The target was a HicB family antitoxin from a type II toxin-antitoxin system of an unclassified Moraxella, possibly a single domain of it: MTNTMTINDHEAIITFDSEIGLFYGEFIGLNGSAGFYGDSTDDLYEQGALSLHRFLEVCSEQGINPYQS

The starting binder was a 126-residue nanobody: QVQLQESGGGLVQAGGSLTLSCAVSGLTFSDYTMGWFRQAPGKEREFVAAIMSIGDRPYYTDSVKGRFTISRDNAKNTVFLQMNSLKPEDTAVYYCAADASRYGGQITRLSEYDYWGQGTQVTVSS

Computed backbone of the complex, before any changes:
């Protein structure tokens, strides 16, 4: 069973990183890697939204389609 | 060219404090996640702390939480590690590292970081 979250209409897979005691999220379906860490559902949502925004911003600046490789 | 230069290491008694600095050049510093790693003799390099480019949020390995503080000064292109309540087990060479991935990644992984300093020795005597 995959642990997932939807953040601003984008799906992320959530795993636990035992080295730092936090959840790690990584978006799927993007033309690149965008990851984030959080200690709660609310924290993951906030941190994931920031990561996604930065990914999309960089793609726009560089003329890269964020969803197609 | 990218350069990372650590400073501030030395010999300190248990319970003491040190501040490490890492001066960075050759990159747009504010866009990079910065990390501190350490390597004790005969051991693999291990994660200590990182400070994200996004939101300047810090993260720490469990053994240093509450004792170490990572910070950055984007105007001076410098990342710091304030080490308090030092223990002999903190003895290691400390390395500064920069993560070229601007969107976030697995910050505890050595392979996440593209640029590394030469290291500064920290020795904590009992």
């Amino acid at each position: 069973m995959t642990n997932t979250m939807t953040i601003n209409d984008h799906e992320a897979i959530i795993t636990f990183d035992s080295e730092i005691g936090l959840f790690y999220g990584e978006f799927i379906g993007l033309n690149g890697s965008a990851g984030f860490y959080g200690d709660s559902t609310d924290d993951l949502y906030e941190q994931g939204a920031l990561s996604l925004h930065r990914f999309l911003e960089v793609c726009s600046e560089q003329g890269i389609n964020p969803y197609q490789s | 060219q990218v350069q990372l230069q650590e400073s501030g290491g030395g010999l300190v008694q248990a319970g003491g404090s040190l501040t490490l600095s890492c001066a960075v050049s050759g990159l747009t510093f504010s866009d990079y996640t910065m990390g501190w790693f350490r390597q004790a003799p005969g051991k693999e390099r291990e994660f200590v702390a990182a400070i994200m480019s996004i939101g300047d949020r810090p993260y720490y390995t469990d053994s240093v939480k509450g004792r170490f503080t990572i910070s950055r000064d984007n105007a001076k292109n410098t990342v710091f590690l304030q080490m308090n309540s030092l223990k002999p087990e903190d003895t290691a060479v400390y390395y500064c590292a920069a993560d070229a991935s601007r969107y976030g990644g697995q910050i505890t992984r050595l392979s996440e970081y593209d640029y590394w300093g030469q290291g500064t020795q920290v020795t904590v005597s009992s």

Residues are numbered sequentially along each chain, without an antibody numbering scheme. Every structure and outcome here was computed, and none was measured at the bench.

The site on the target had a helical side, from Asp43 and Gln47 through Leu50, Ser51, Arg54 and Phe55 to Val58. Beside it lay strands carrying Asp17, Leu22, Tyr24, Gly35 and Tyr37, and loops carrying Glu19, Ile20 and Ser33. The binder's CDR1 and CDR2 reached the helical side, its framework met Ile20, and CDR3 ran across helix, strands and loops. Each mutant was built on the best design so far, called the working design, and compared with it.

The first mutant changed arginine 57 to tryptophan, tyrosine 103 to phenylalanine and glycine 105 to glutamate. Arg57, in CDR2, had formed a salt bridge with target Asp43 and rested on Gln47. In CDR3, Tyr103 had lain against target Ser33, Ala34, Arg54, Phe55 and Val58, while Gly105 grazed Tyr24, Gly35 and Tyr37. Following these changes, the target was predicted to be bound far worse. The mutant could not be placed reliably, so the cause was unclear, although tryptophan could not have kept the salt bridge.

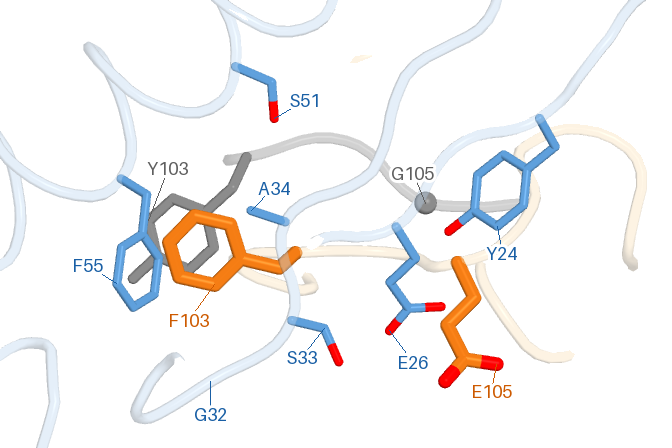
Tyrosine 103 to phenylalanine and glycine 105 to glutamate, laid onto the earlier design's pose near target Tyr24, Ser33 and Phe55, with old side chains gray, new ones orange and target residues blue. Dashes in these pictures mark polar contacts in a single prediction; the text follows the consensus of the predictions, so the two can differ.

Next came glycine 105 to proline and isoleucine 107 to arginine. Gly105 had brushed the target's strands, and Ile107 had met target Tyr37 through both side-chain contact and a backbone hydrogen bond. The mutant's modelled hold on the target was far looser, and no dependable arrangement emerged. Proline may have constrained the loop, or arginine may have suited the aromatic surface poorly.

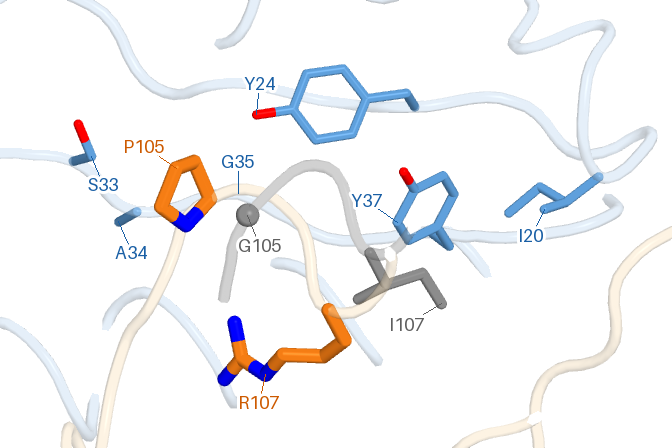
Glycine 105 to proline and isoleucine 107 to arginine, with target Ile20, Tyr24, Gly35 and Tyr37.

Arginine 57 to proline was paired with glutamine 106 to methionine. Arg57 had bridged to target Asp43, and Gln106 had leaned on target Tyr24. Per the model, the pair probably impaired recognition severely. The position of the binder was again uncertain, and loss of the charge pair was one plausible cause.

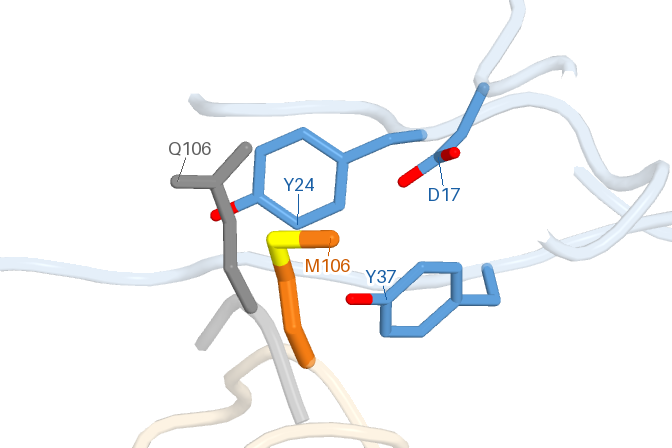
Glutamine 106 to methionine, with target Asp17, Tyr24 and Tyr37.

Another mutant changed arginine 102 to alanine and glycine 105 to isoleucine. Arg102 had placed its positive charge close to target Arg54, and Gly105 had only skimmed the strands. On computed evidence, this seemed to help binding, and the mutant became the working design. Ala102 and Ile105 both touched the target lightly. Binder Asp62 gained a backbone hydrogen bond with target Glu19, while binder Tyr103 lost several contacts. Relief of repulsion between the arginines was a likely reason, though Ile105 may also have shaped the loop.

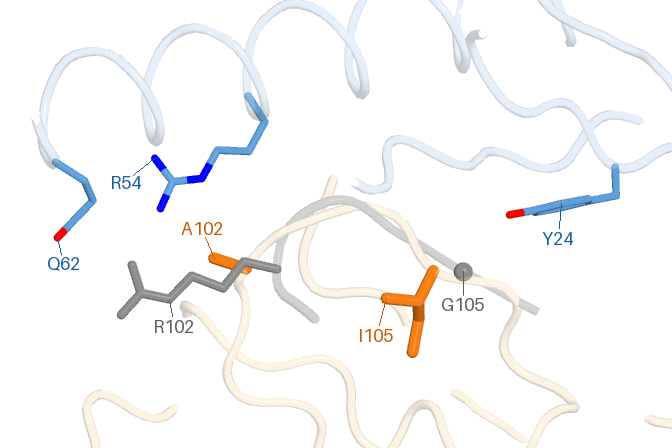
Arginine 102 to alanine and glycine 105 to isoleucine, with target Tyr24, Arg54 and Gln62.

Alanine 102 to asparagine came with threonine 108 to isoleucine. Ala102 had grazed target Arg54, and Thr108 had rested on target Glu19. Introduced into this binder, the pair was a large predicted setback. Asn102 made only faint contact, and Ile108 lay against target Glu19 and Ile20. The contacts did not explain the drop, though a greasy side chain may have been a poor neighbour for an acidic loop.

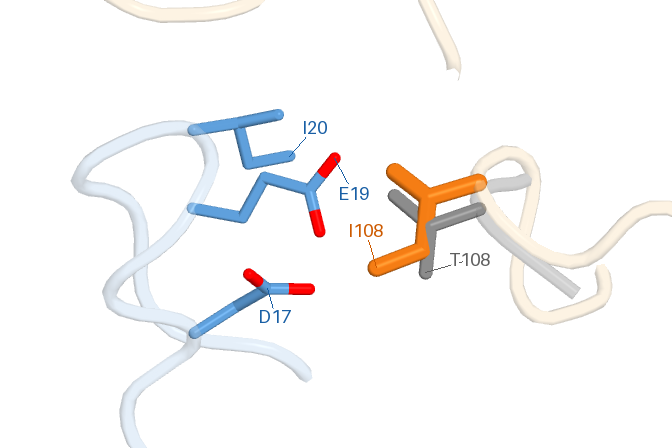
Threonine 108 to isoleucine, with target Asp17, Glu19 and Ile20.

Tyrosine 103 to valine was then combined with glutamine 106 to lysine. Tyr103 had covered target Phe55 and Val58, and Gln106 had lain on target Tyr24. Binding was expected to increase, and both changes entered the working design. Val103 kept the hydrophobic contacts and also touched target Ser33, and Lys106 stayed on Tyr24, although binder Asp62 lost its bond to target Glu19. Valine may have fitted the patch more easily, or lysine may have suited the nearby acidic residues.

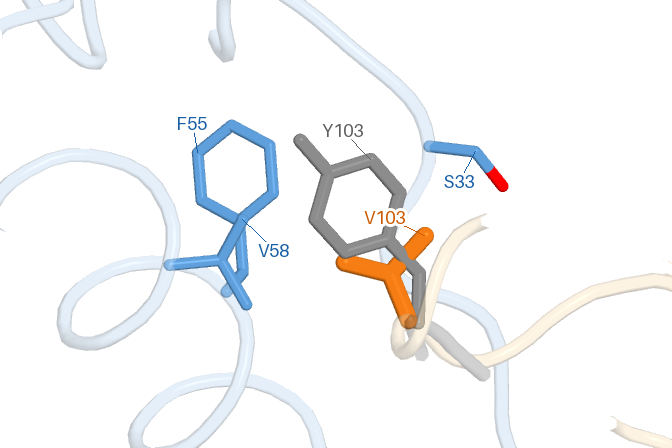
Tyrosine 103 to valine, with target Ser33, Phe55 and Val58.

The next mutant changed tyrosine 32 to alanine, threonine 108 to asparagine and arginine 109 to lysine. Tyr32 in CDR1 and Arg109 in CDR3 had made no lasting contact, while Thr108 had hydrogen-bonded to target Asp17 and touched Glu19. Following these changes, the target was predicted to be bound better, and all were carried forward. Asn108 hydrogen-bonded to both Asp17 and Glu19 and rested on Ile20. Binder Lys106 gained a salt bridge with Asp17, and binder Asp62 regained its bond to Glu19. This polar network was the likeliest explanation, but indirect effects of Ala32 and Lys109, still clear of the target, could not be excluded.

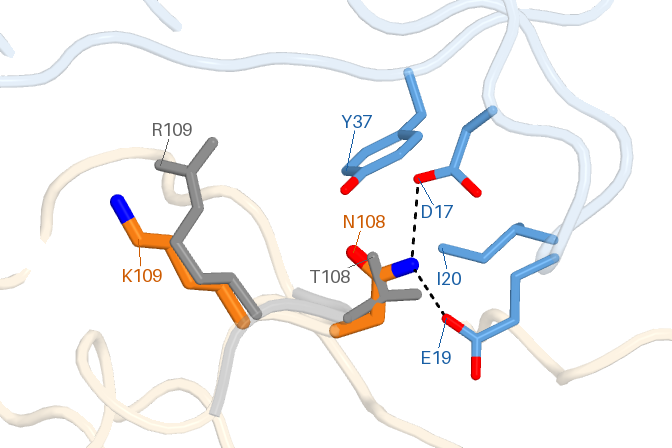
Threonine 108 to asparagine and arginine 109 to lysine, with target Asp17, Glu19, Ile20 and Tyr37.

Alanine 102 to tyrosine was tried with asparagine 108 to isoleucine. In the working design, the backbone of Ala102 hydrogen-bonded to target Arg54, and Asn108 engaged target Asp17 and Glu19. Judged against that design, the modelled hold was looser. Tyr102 kept the backbone bond, but Ile108 merely touched Glu19, and binder Lys106 lost its salt bridge. The missing polar contacts probably mattered.

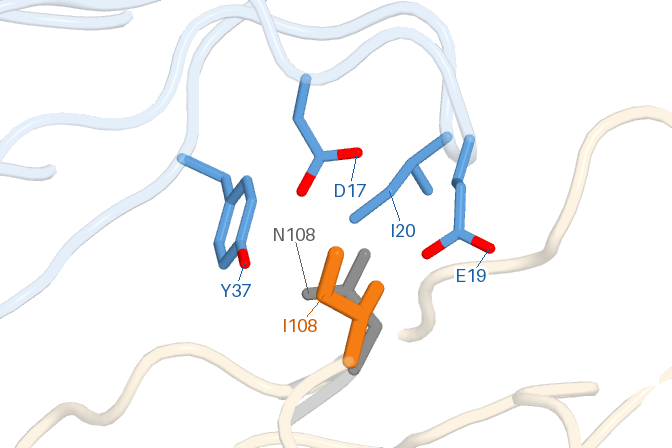
Asparagine 108 to isoleucine, with target Asp17, Glu19, Ile20 and Tyr37.

Arginine 57 to isoleucine accompanied alanine 102 to lysine. Arg57 had engaged target Asp43 and Gln47, and Ala102 had bonded to target Arg54. Per the model, recognition was probably impaired. Ile57 scarcely reached Gln47 and had no charge to offer Asp43. Lys102 lost the backbone bond and lay against target Ser33, perhaps avoiding the like charge of Arg54. Either change could have been responsible.

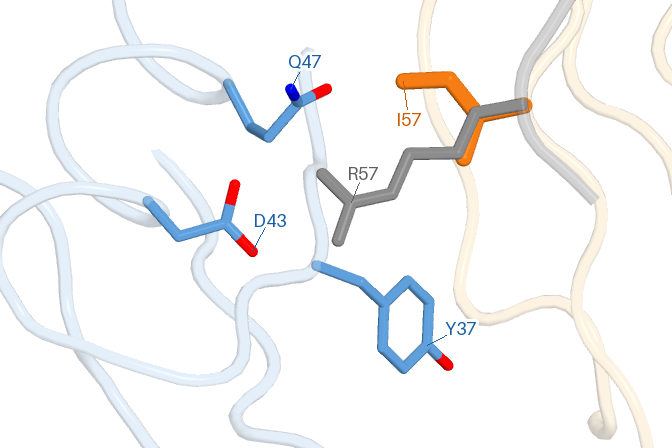
Arginine 57 to isoleucine, with target Tyr37, Asp43 and Gln47.

Isoleucine 107 to phenylalanine was paired with asparagine 108 to isoleucine. Ile107 had nestled against target Ile20 and Tyr37, beside the hydrogen bonds of Asn108. In the prediction, this seemed to hurt binding badly. Phe107 kept the same partners, but Ile108 made no hydrogen bonds, and the bridge from binder Lys106 to target Asp17 disappeared. The larger ring may have added strain to that polar loss.

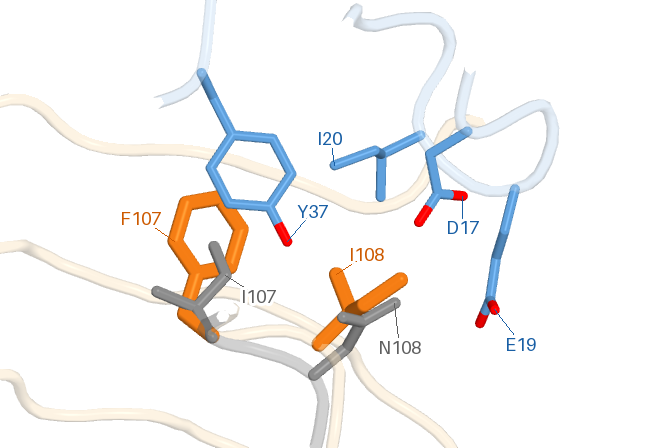
Isoleucine 107 to phenylalanine and asparagine 108 to isoleucine, with target Asp17, Glu19, Ile20 and Tyr37.

Isoleucine 105 to arginine was also combined with asparagine 108 to isoleucine. Ile105 had brushed target Tyr24, Ser33, Gly35 and Tyr37, and Asn108 had bonded to the acidic pair, Asp17 and Glu19. Introduced together, they were a predicted setback. Arg105 made the same light contacts, whereas Ile108 hardly met the target and the binder's Lys106 bridge broke again. That pointed toward position 108, without isolating it.

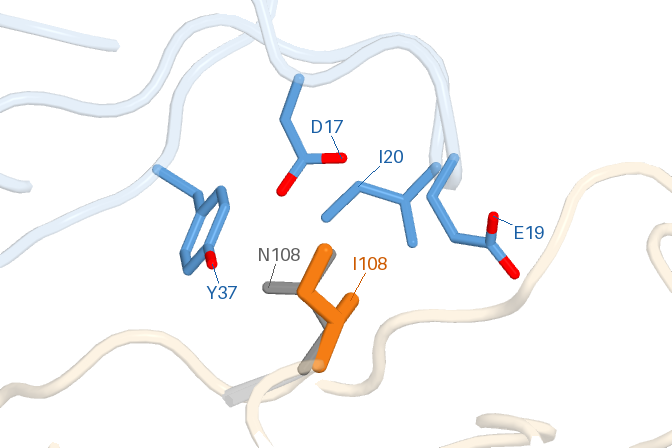
Asparagine 108 to isoleucine, with target Asp17, Glu19, Ile20 and Tyr37.

Another mutant changed isoleucine 54 to methionine and asparagine 108 to tyrosine. Ile54, in CDR2, had sat against target Leu50, Ser51 and Arg54, and Asn108 had bonded to the acidic pair. Binding was expected to decrease sharply. Met54 lost Leu50, and Tyr108 covered the acidic pair without hydrogen-bonding to it. Binder Thr61 and Asp62 also lost their bonds to the backbone of target Glu19, suggesting that the ring crowded this loop.

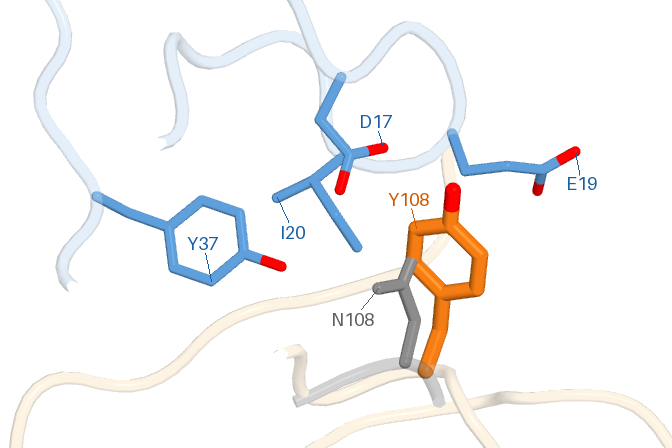
Asparagine 108 to tyrosine, with target Asp17, Glu19, Ile20 and Tyr37.

Glycine 104 to histidine came with isoleucine 105 to leucine. The backbone of Gly104 had hydrogen-bonded to target Ser33 and Gly35, while Ile105 touched only lightly. The target was predicted to be bound far worse. Leu105 behaved much like isoleucine, but His104 made no stable contact, and binder Asp31 and Ala102 lost their links to target Arg54. Such a close approach between backbones probably left no room for a bulky side chain.

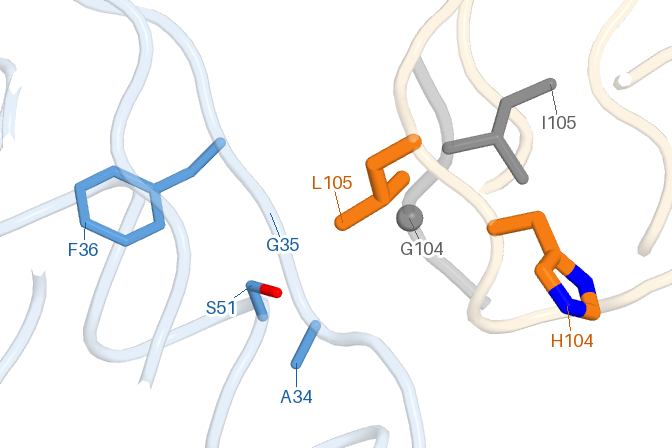
Glycine 104 to histidine and isoleucine 105 to leucine, with the old binder laid onto the new pose near target Ala34, Gly35, Phe36 and Ser51.

Next were isoleucine 105 to glycine, isoleucine 107 to proline and asparagine 108 to serine. Ile105 had skimmed the strands, Ile107 had contacted target Ile20 and bonded through its backbone to Tyr37, and Asn108 had engaged the acidic pair. The modelled hold was far looser. Gly105 touched even less. Pro107, which lacks a backbone NH, lost the hydrogen bond as well as Ile20, and Ser108 bonded to Asp17 but not Glu19. The binder's framework also let go of Glu19, so several losses probably added up.

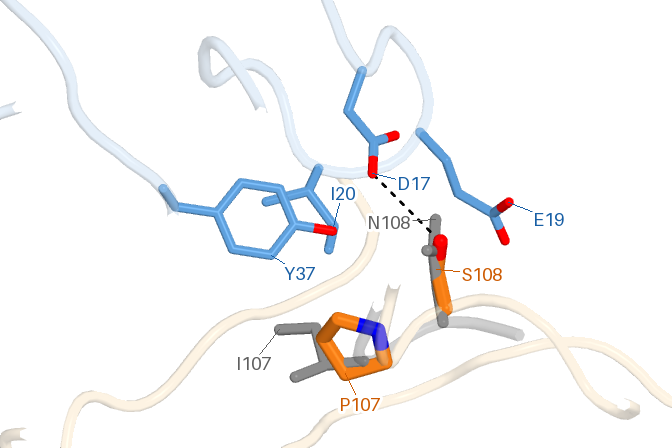
Isoleucine 107 to proline and asparagine 108 to serine, with target Asp17, Glu19, Ile20 and Tyr37.

Isoleucine 54 to glutamine was tried with asparagine 108 to arginine. Ile54 had rested on the target helix around Leu50, and Asn108 had bonded to the acidic pair. Per the model, recognition was probably much impaired. The polar Gln54 only grazed target Arg54. Arg108 formed a salt bridge with target Asp17, but binder Lys106 lost its own. One bridge apparently just replaced another, while helix packing and the hydrogen bond from position 108 to Glu19 were given up.

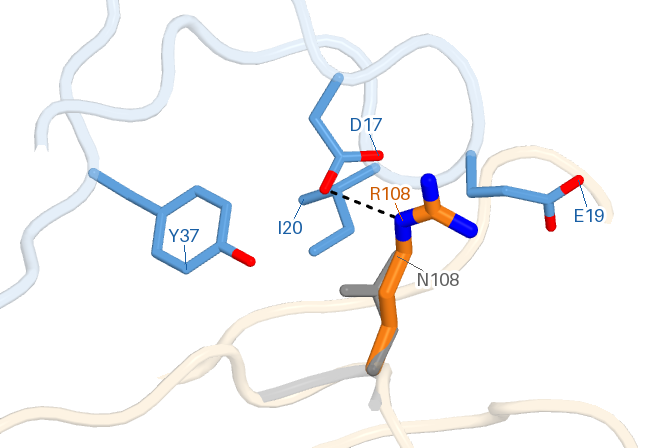
Asparagine 108 to arginine, with target Asp17, Glu19, Ile20 and Tyr37.

Isoleucine 107 to phenylalanine returned with asparagine 108 to glutamine. The old residues had bonded to target Tyr37 and the acidic pair, respectively. On computed evidence, this seemed to hurt binding greatly. Phe107 lost the backbone bond, and Gln108 bonded to Asp17 and Tyr37 but missed Glu19. Binder Thr61, Asp62 and Lys65 lost their bonds to the backbone of target Glu19 and Ile20. The extra bulk may have shifted that loop away from the framework, despite added contacts at binder Val103.

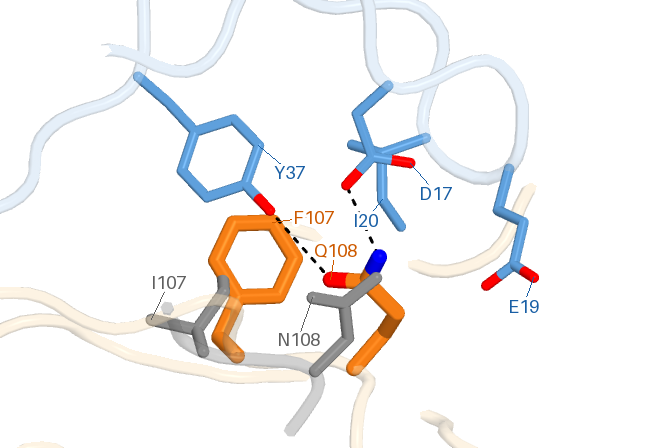
Isoleucine 107 to phenylalanine and asparagine 108 to glutamine, with target Asp17, Glu19, Ile20 and Tyr37.

Valine 103 to tyrosine, isoleucine 105 to glycine and asparagine 108 to threonine restored starting residues. Val103 had touched target Phe55 and Val58, Ile105 had brushed the strands, and Asn108 had bonded to the acidic pair. Together the changes were a large predicted setback. Tyr103 kept the hydrophobic patch and Gly105 made little contact, but Thr108 bonded only to Asp17. The bonds from binder Asp62, Ala102 and Lys106 to target Glu19, Arg54 and Asp17, respectively, also vanished. The replaced residues had probably supported those neighbouring interactions.

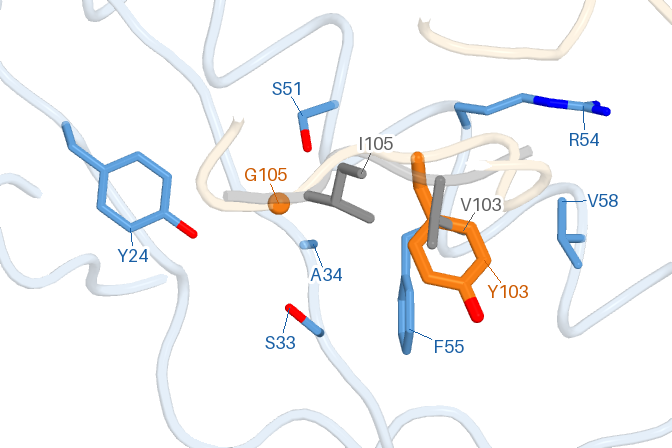
Valine 103 to tyrosine and isoleucine 105 to glycine, with target Tyr24, Ser33, Arg54, Phe55 and Val58.

The best design overall carried Ala32, Ala102, Val103, Ile105, Lys106, Asn108 and Lys109. It was predicted to bind far better than the starting nanobody, through a confidently modelled interface: QVQLQESGGGLVQAGGSLTLSCAVSGLTFSDATMGWFRQAPGKEREFVAAIMSIGDRPYYTDSVKGRFTISRDNAKNTVFLQMNSLKPEDTAVYYCAADASAVGIKINKLSEYDYWGQGTQVTVSS

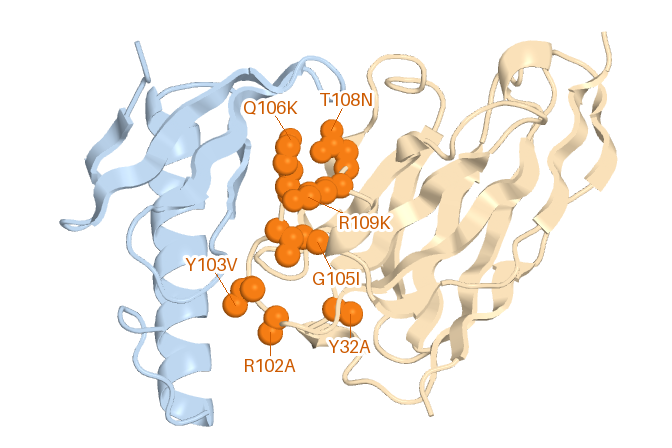
The whole final complex, with the target pale blue, the binder pale orange and side chains that differ from the start as orange spheres.

Because changes always came in groups, the preferences at single positions remained inferences. At the target's Asp17 and Glu19, the predictions favored a compact polar residue, binder Asn108, that could hydrogen-bond to both, with Lys106 supplying a positive charge and framework Thr61, Asp62 and Lys65 holding the loop's backbone. Along the strands, they favored binder Gly104 against target Gly35, and Ile107 against target Ile20 and Tyr37 with its backbone free to bond. Binder Ile105 featured in the best design, though its light contacts did not show why.

On the helical side, the predictions favored aliphatic residues, with binder Ile54 on target Leu50 and Val103 on target Phe55 and Val58. They also favored matched charges, with binder Arg57 facing target Asp43, binder Asp31 facing target Arg54, and a small neutral residue at binder position 102. They argued against a positive charge at 102, loss of the charge at 57, bulk at 104 or 107, proline at 107, and any replacement at 108 that gave up the hydrogen bond to target Glu19.